Scientist: This site on the plant protein SKP1-like protein 13 mixes greasy helical surfaces with charged and polar groups. How does a binder cover the first while finding partners for the second? Ours is an 82-residue minibinder with two helices joined by a loop.

Target: MSKMVMLLSSDGESFQVEEAVAVQSQTIAHMIEDDCVANGVPIANVTGVILSKVIEYCKKHVVSDSPTEESKDELKKWDAEFMKALEQSSTLFDVMLAANYLNIKDLLDLGCQTVADMITGKKPDEIRALLGIENDFTPEEEEEIRKENQWAFE

Starting binder: DDDDDDDDEEEEEEEEKEIKYKKVYKKIYERLFEKIIEKLLKLFDKAQKENGIKSTKAASVNFLYLLTKKIRRAIKNLIEQQ

The predicted pose of the binder on its target:
Amino acid sequence: MSKMVMLLSSDGESFQVEEAVAVQSQTIAHMIEDDCVANGVPIANVTGVILSKVIEYCKKHVVSDSPTEESKDELKKWDAEFMKALEQSSTLFDVMLAANYLNIKDLLDLGCQTVADMITGKKPDEIRALLGIENDFTPEEEEEIRKENQWAFE
Amino acid sequence: DDDDDDDDEEEEEEEEKEIKYKKVYKKIYERLFEKIIEKLLKLFDKAQKENGIKSTKAASVNFLYLLTKKIRRAIKNLIEQQ
Repeated sequence: MSKMVMLLSSDGESFQVEEAVAVQSQTIAHMIEDDCVANGVPIANVTGVILSKVIEYCKKHVVSDSPTEESKDELKKWDAEFMKALEQSSTLFDVMLAANYLNIKDLLDLGCQTVADMITGKKPDEIRALLGIENDFTPEEEEEIRKENQWAFE
Repeated sequence: DDDDDDDDEEEEEEEEKEIKYKKVYKKIYERLFEKIIEKLLKLFDKAQKENGIKSTKAASVNFLYLLTKKIRRAIKNLIEQQ
């Protein structure tokens, strides 16, 4: 099975991908169903750099035969490394916006969960430092919080 | 006479302290949740402009709903872990 679809990024890059990869996007799947793909599928809102990362995810997540528990664990590890690479290249938000535009539910959910995980297990001051958020408690509120914390450790 | 206090009084006082502690952390994290969402919206708006990614109003609402839901769940878990 080698039915291919050409995807055209907003900045003019083309990507030849298998239809099984492309239909993970509900948006692209509908265009294929409507027989609108003779000259490629234009992706108006996604640059080639970001589209290549989306395609990489979709290629890894093509449905395969019966997955084992080991292969499911390896895919979870791959997803974590994929997300870590997006964080390091500062493209996580761009990939999430692209996943939302292209209606790739699993990729969008993974990205949103990755953002949520950034705050998991952190204390309020750590989260403020991570995100550059000012503490907006009044001095009276800060004093009450300080007293409650001292009391709790006696 | 305070030395004649039974375990019920000390246990009740300890429970009251724990309730106050959890209430303080809930207040802290709920205030922080609002700031997190505000900051993330700014970061996503910046990313969208810098990379030329355009989204419709409807797509933005769906994205914000999913993100807010995930962040709210994470905050709830942090509060419960206290």

Colleague: Every structure and binding outcome here comes from computation, not experiment. Each variant is compared with the parent sequence, the best design up to that point.

Scientist: Is predicted binding tighter or looser after E16A/Y29E/A74V in the binder?

Colleague: Much looser, with no reliable pose. In the parent sequence, helix 1 grazes target W151 with E16, while Y29 lies against target P124 and hydrogen-bonds to the backbone of K122. A74, in helix 2, meets target I119. Losing the tyrosine or crowding the alanine's place could each matter, but this variant cannot separate them.

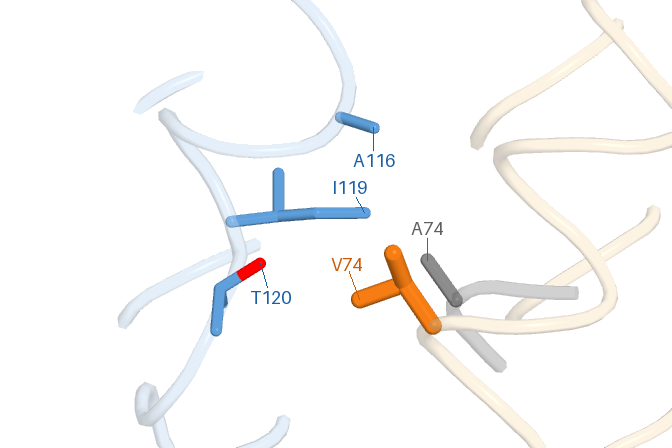
A74V beside target A116, I119 and T120, with the old side chain gray, the new one orange and target residues blue. The close-ups each come from a single predicted structure, whose polar contacts are dashed; the description keeps to bonds found in a majority of the models.

Scientist: How does K35R affect the computed affinity?

Colleague: Not discernibly, so K35 stays. Both side chains reach from helix 1 to target I133 and D136. Arginine adds a salt bridge to D136, but an exposed ion pair competes with water, which may explain the lack of benefit.

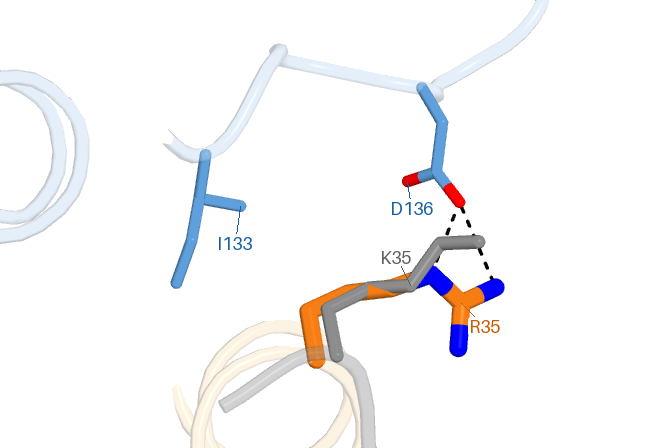
K35R with target I133 and D136.

Scientist: Would E18L/L32K/A59V be a gain or a loss?

Colleague: A large predicted loss, leaving the binder's placement uncertain. Originally, E18 only brushes target W151, L32 rests on target P124 and I127, and the backbone of A59 hydrogen-bonds to target N100. Putting a charge at hydrophobic position 32 is a plausible culprit, though the other changes may contribute.

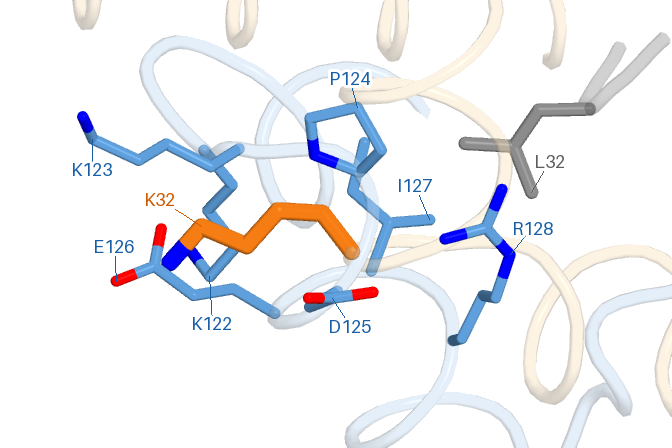
L32K near target P124 and I127, with the variant overlaid on the parent's pose.

Scientist: What consequence does E16W/L66K/I71V have?

Colleague: Binding is expected to weaken, and no dependable pose emerges. Besides altering the marginal E16, it changes hydrophobic residues in helix 2: L66, which covers target L108 and C112, and I71, which covers target V115 and A116. Lysine brings charge and valine is shorter, so either might cover less well.

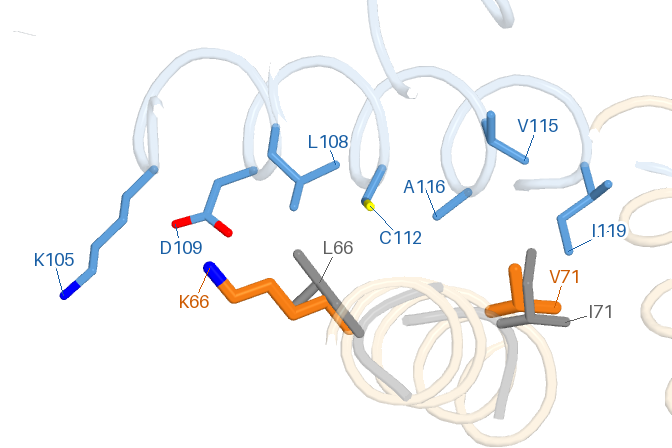
L66K/I71V with target L108, C112, V115 and A116.

Scientist: Would Y21H/Y29L/K54Q hurt the binder's grip?

Colleague: Yes, the modelled grip weakens and the pose is unresolved. Y21 originally touches target A152, and the loop's K54 hydrogen-bonds through its backbone to target N45, which glutamine could also do. Leucine at 29 has no hydroxyl to offer target K122, but the blame cannot be assigned to that alone.

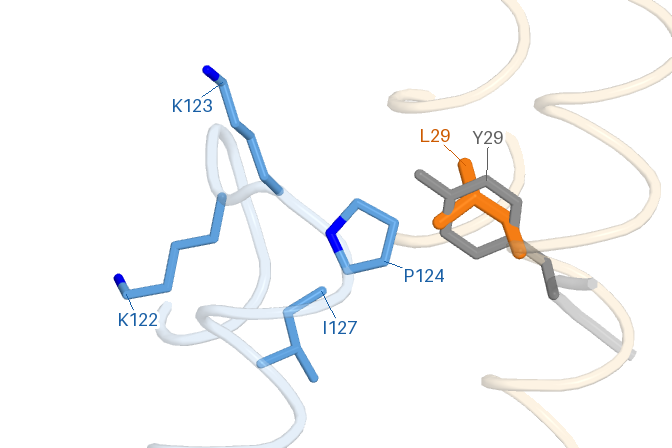
Y29L near target K122, P124 and I127.

Scientist: Tighter or looser with K39I/F63Y/L67H?

Colleague: Far looser in the prediction, without a trustworthy pose. In the parent sequence, K39 lies along target L131 and I133, F63 meets target M96 and L108, and L67 meets target C112 and V115. The helix 2 changes both bring polar groups to a greasy surface, which may be costly, though neither is isolated.

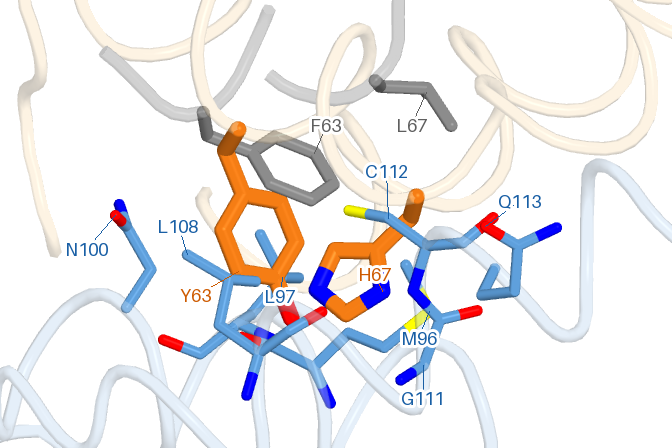
F63Y/L67H near target M96, L108 and C112, with the variant overlaid on the parent's pose.

Scientist: How do you evaluate L32N by itself?

Colleague: Predicted affinity falls sharply, and the binder has no convincing placement. Asparagine is close to leucine in size, but its amide needs hydrogen bonds that the side chains of target P124 and I127 cannot supply. This suggests position 32 needs a nonpolar residue, consistent with the lysine variant.

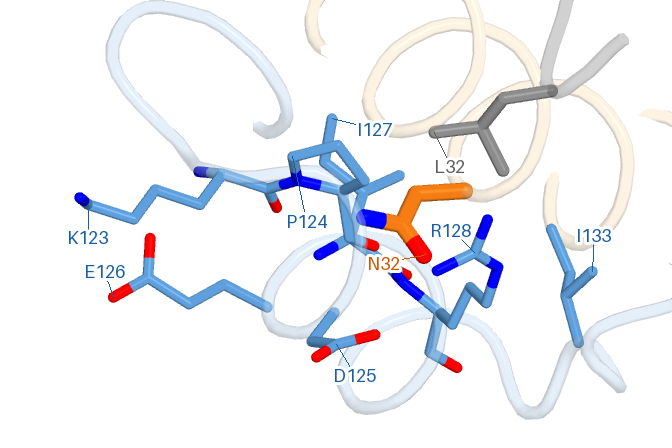
L32N near target P124 and I127, with the variant overlaid on the parent's pose.

Scientist: Is I75F a gain or a loss?

Colleague: A large computed loss, with no firm pose. I75 sits late in helix 2 against target I119. Phenylalanine is still hydrophobic, so the likely trouble is fitting a broad, rigid ring there.

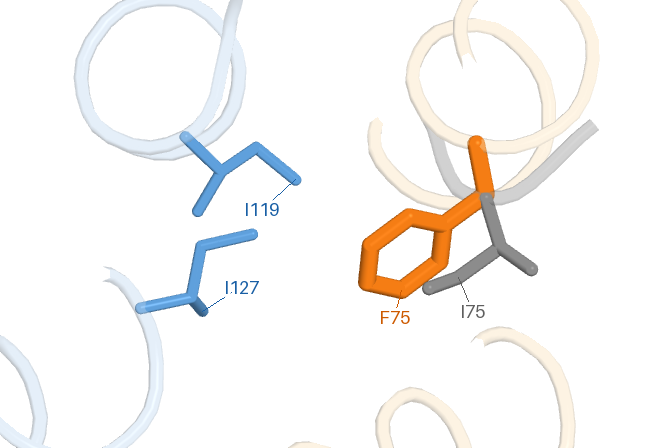
I75F with target I119 and I127.

Scientist: What does L66I do to binding?

Colleague: It becomes weaker in the model. Leucine reaches target L108 and C112, whereas isoleucine keeps only C112. Binder F44 also loses touch with target F93 and M96. Branching closer to the backbone may shorten the reach and shift the fit elsewhere.

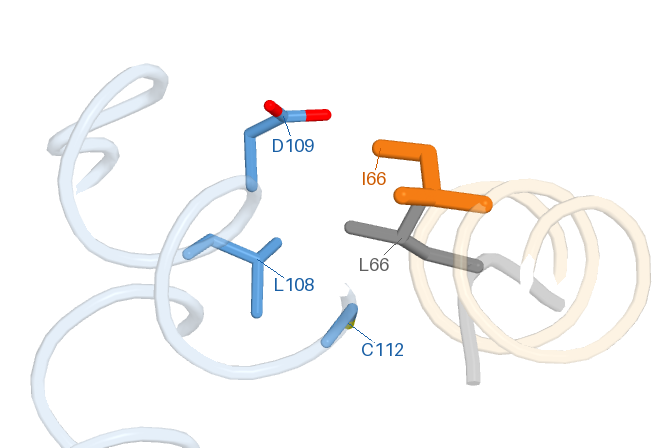
L66I with target L108, D109 and C112.

Scientist: Would L66D harm the grip?

Colleague: Yes, it is predicted to weaken it. Aspartate gives up leucine's contacts and sits near target D109, where like charges probably repel. The hydrogen bonds from binder A59 to target N100 and from binder K70 to target Q113 disappear too.

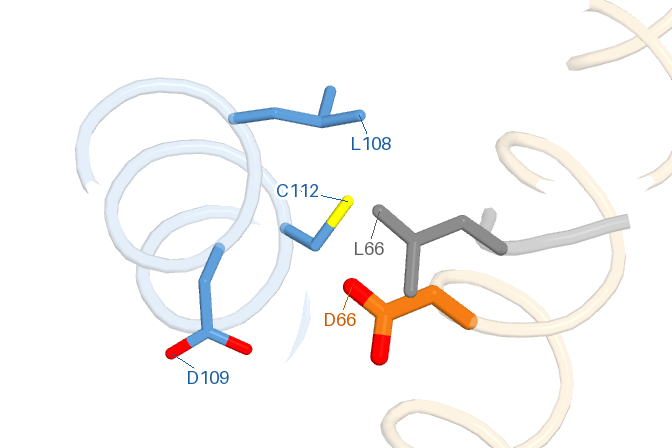
L66D with target L108, D109 and C112.

Scientist: Tighter or looser after L78F?

Colleague: Looser, by prediction, and the pose is in doubt. L78 lies near the end of helix 2, against target G121. Glycine lets a neighbor approach the backbone closely, and a ring may not suit that spacing, although the contacts do not settle it.

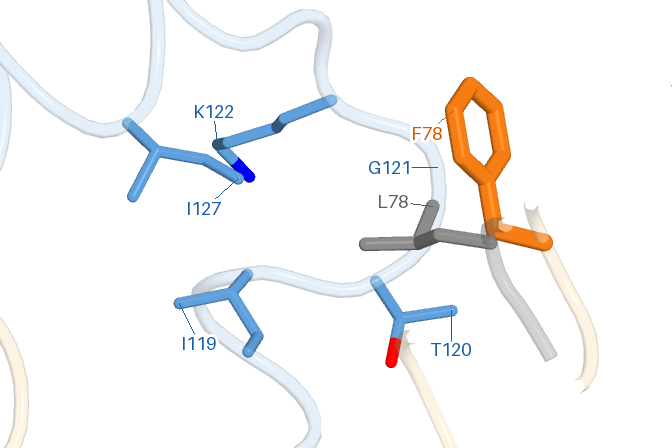
L78F near target I119, G121 and K122, with the variant overlaid on the parent's pose.

Scientist: What is the effect of A74L on affinity?

Colleague: A steep predicted decrease, with no credible pose. Alanine's methyl group already reaches target I119, so a larger side chain probably pushes helix 2 away. That would also fit the earlier variant containing valine here.

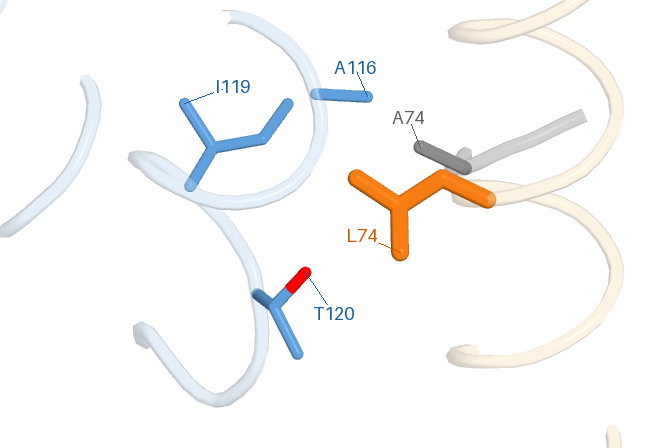
A74L with target A116, I119 and T120.

Scientist: Would I28V/I36L/I53V count as a gain or a loss?

Colleague: A heavy predicted loss, with the binding mode undetermined. In the parent sequence, I28 nestles among target P124, F137 and I145, I36 meets target I127 and L131, and the loop's I53 meets target N45 and L97. All stay hydrophobic, so length or shape seems to matter, though we cannot tell at which position.

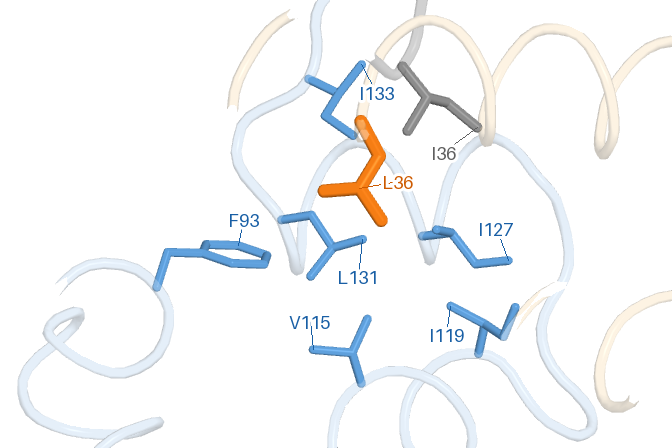
I36L near target I127, L131 and I133.

Scientist: What follows from I71L?

Colleague: Weaker computed binding and an uncertain pose. Isoleucine fits against target V115 and A116. Leucine has the same atoms with the branch moved outward, so I infer a shape preference, which the earlier valine variant does not contradict.

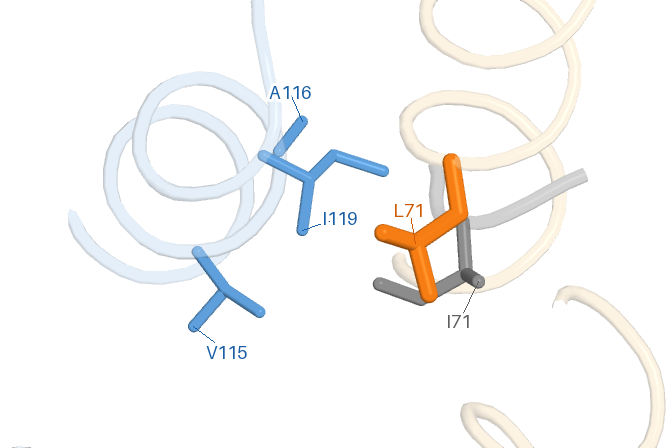
I71L with target V115, A116 and I119.

Scientist: Would K20T/Y21I/I53M hurt the grip?

Colleague: No, it is predicted to improve it, and this becomes the parent sequence. K20 hardly reaches target E148, whereas T20 lies against target N149, W151 and A152. I21 keeps tyrosine's contact with A152 and adds target F153, which binder V24 and Y25 now reach too. The smaller side chains may let the target's C-terminal end settle against helix 1. In the loop, M53 retains isoleucine's partners, target N45 and L97. No change can claim the credit alone.

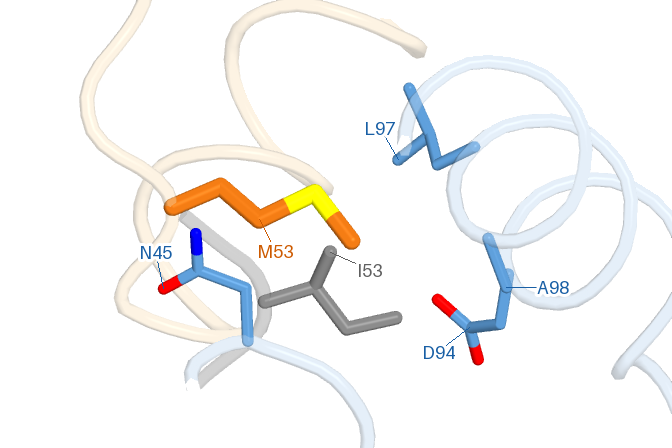
I53M with target N45, D94, L97 and A98.

Scientist: From there, tighter or looser with M53T?

Colleague: Much looser in the model, so methionine stays. Threonine makes no lasting contact with the target, probably being too short and polar to bridge N45 and L97. Helix 1 also shifts its contacts: I36, K39 and L40 lose target I127, I133 and V115, respectively. A new salt bridge from binder K35 to target D136 and other added contacts do not compensate.

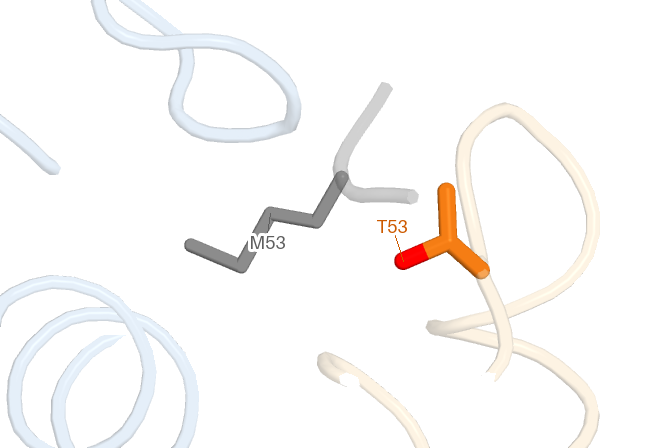
M53T, with the old binder overlaid on the new pose and no target residue near enough to draw.

Scientist: How does L66F affect affinity?

Colleague: There is no clear predicted effect, so leucine remains. The ring keeps target L108 and reaches K105 and D109, but leaves C112, while binder L67 loses target V115. It looks like an even trade. Position 66 apparently suits a nonpolar side chain that can reach L108.

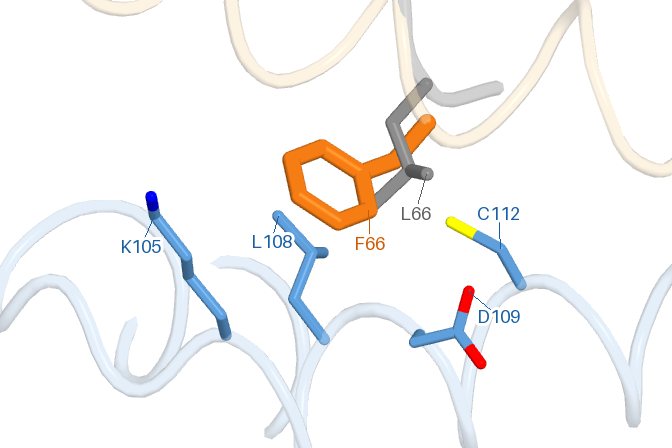
L66F with target K105, L108, D109 and C112.

Scientist: Would F63L be a gain or a loss?

Colleague: A predicted gain, and it is carried forward. In this parent sequence, phenylalanine touches target M96, L108 and C112. Leucine gives up C112, keeps M96 and L108, and adds L97 and N100. A smaller, more flexible side chain may seat this part of helix 2 better while staying nonpolar.

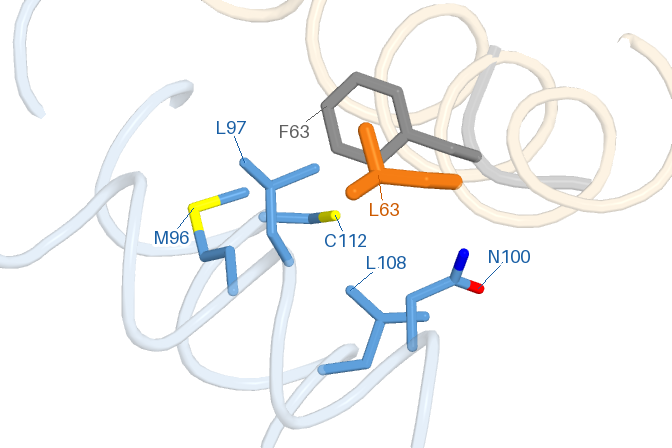
F63L with target M96, L97, N100, L108 and C112.

Scientist: Which design is best overall?

Colleague: The one carrying K20T/Y21I/I53M/F63L. Its predicted binding is far better than the starting design's, and its modelled interface is confident.

Final binder: DDDDDDDDEEEEEEEEKEITIKKVYKKIYERLFEKIIEKLLKLFDKAQKENGMKSTKAASVNLLYLLTKKIRRAIKNLIEQQ

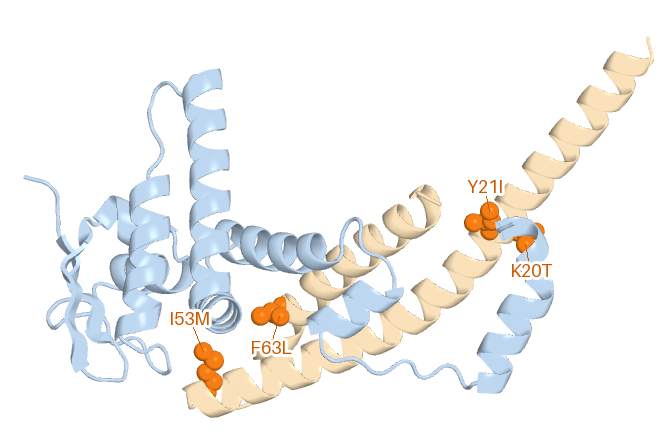
The whole final complex, with the target pale blue, the binder pale orange and the side chains that differ from the start as orange spheres.

Scientist: So what does this target want from a binder?

Colleague: The predictions favor closely fitted hydrophobic side chains along both helices. In helix 1, T20 and I21, supported as part of a combination, join V24 against the target's C-terminal end. I28, L32 and I36 cover the patch around target P124 and I127, where position 32 should stay nonpolar, and F44 covers target F93, M96 and L97. The loop favors a hydrophobic residue with enough reach at 53, such as methionine.

In helix 2, they favor leucine at 63, leucine or phenylalanine at 66, a small alanine at 74, isoleucine at 71 and 75, and leucine at 78. Polar contacts border this core, though none is tested alone: binder Y29 with the backbone of target K122, R31 with target D136 and E141, N51 with target D94, N62 with target N100, and K70 with target D109 and Q113.

The predictions argue against polar groups on the greasy patches, a negative charge beside target D109, a short polar residue at 53, and extra bulk at 74, 75 or 78. Even exchanging leucine and isoleucine can cost predicted affinity, so shape needs as much care as hydrophobicity.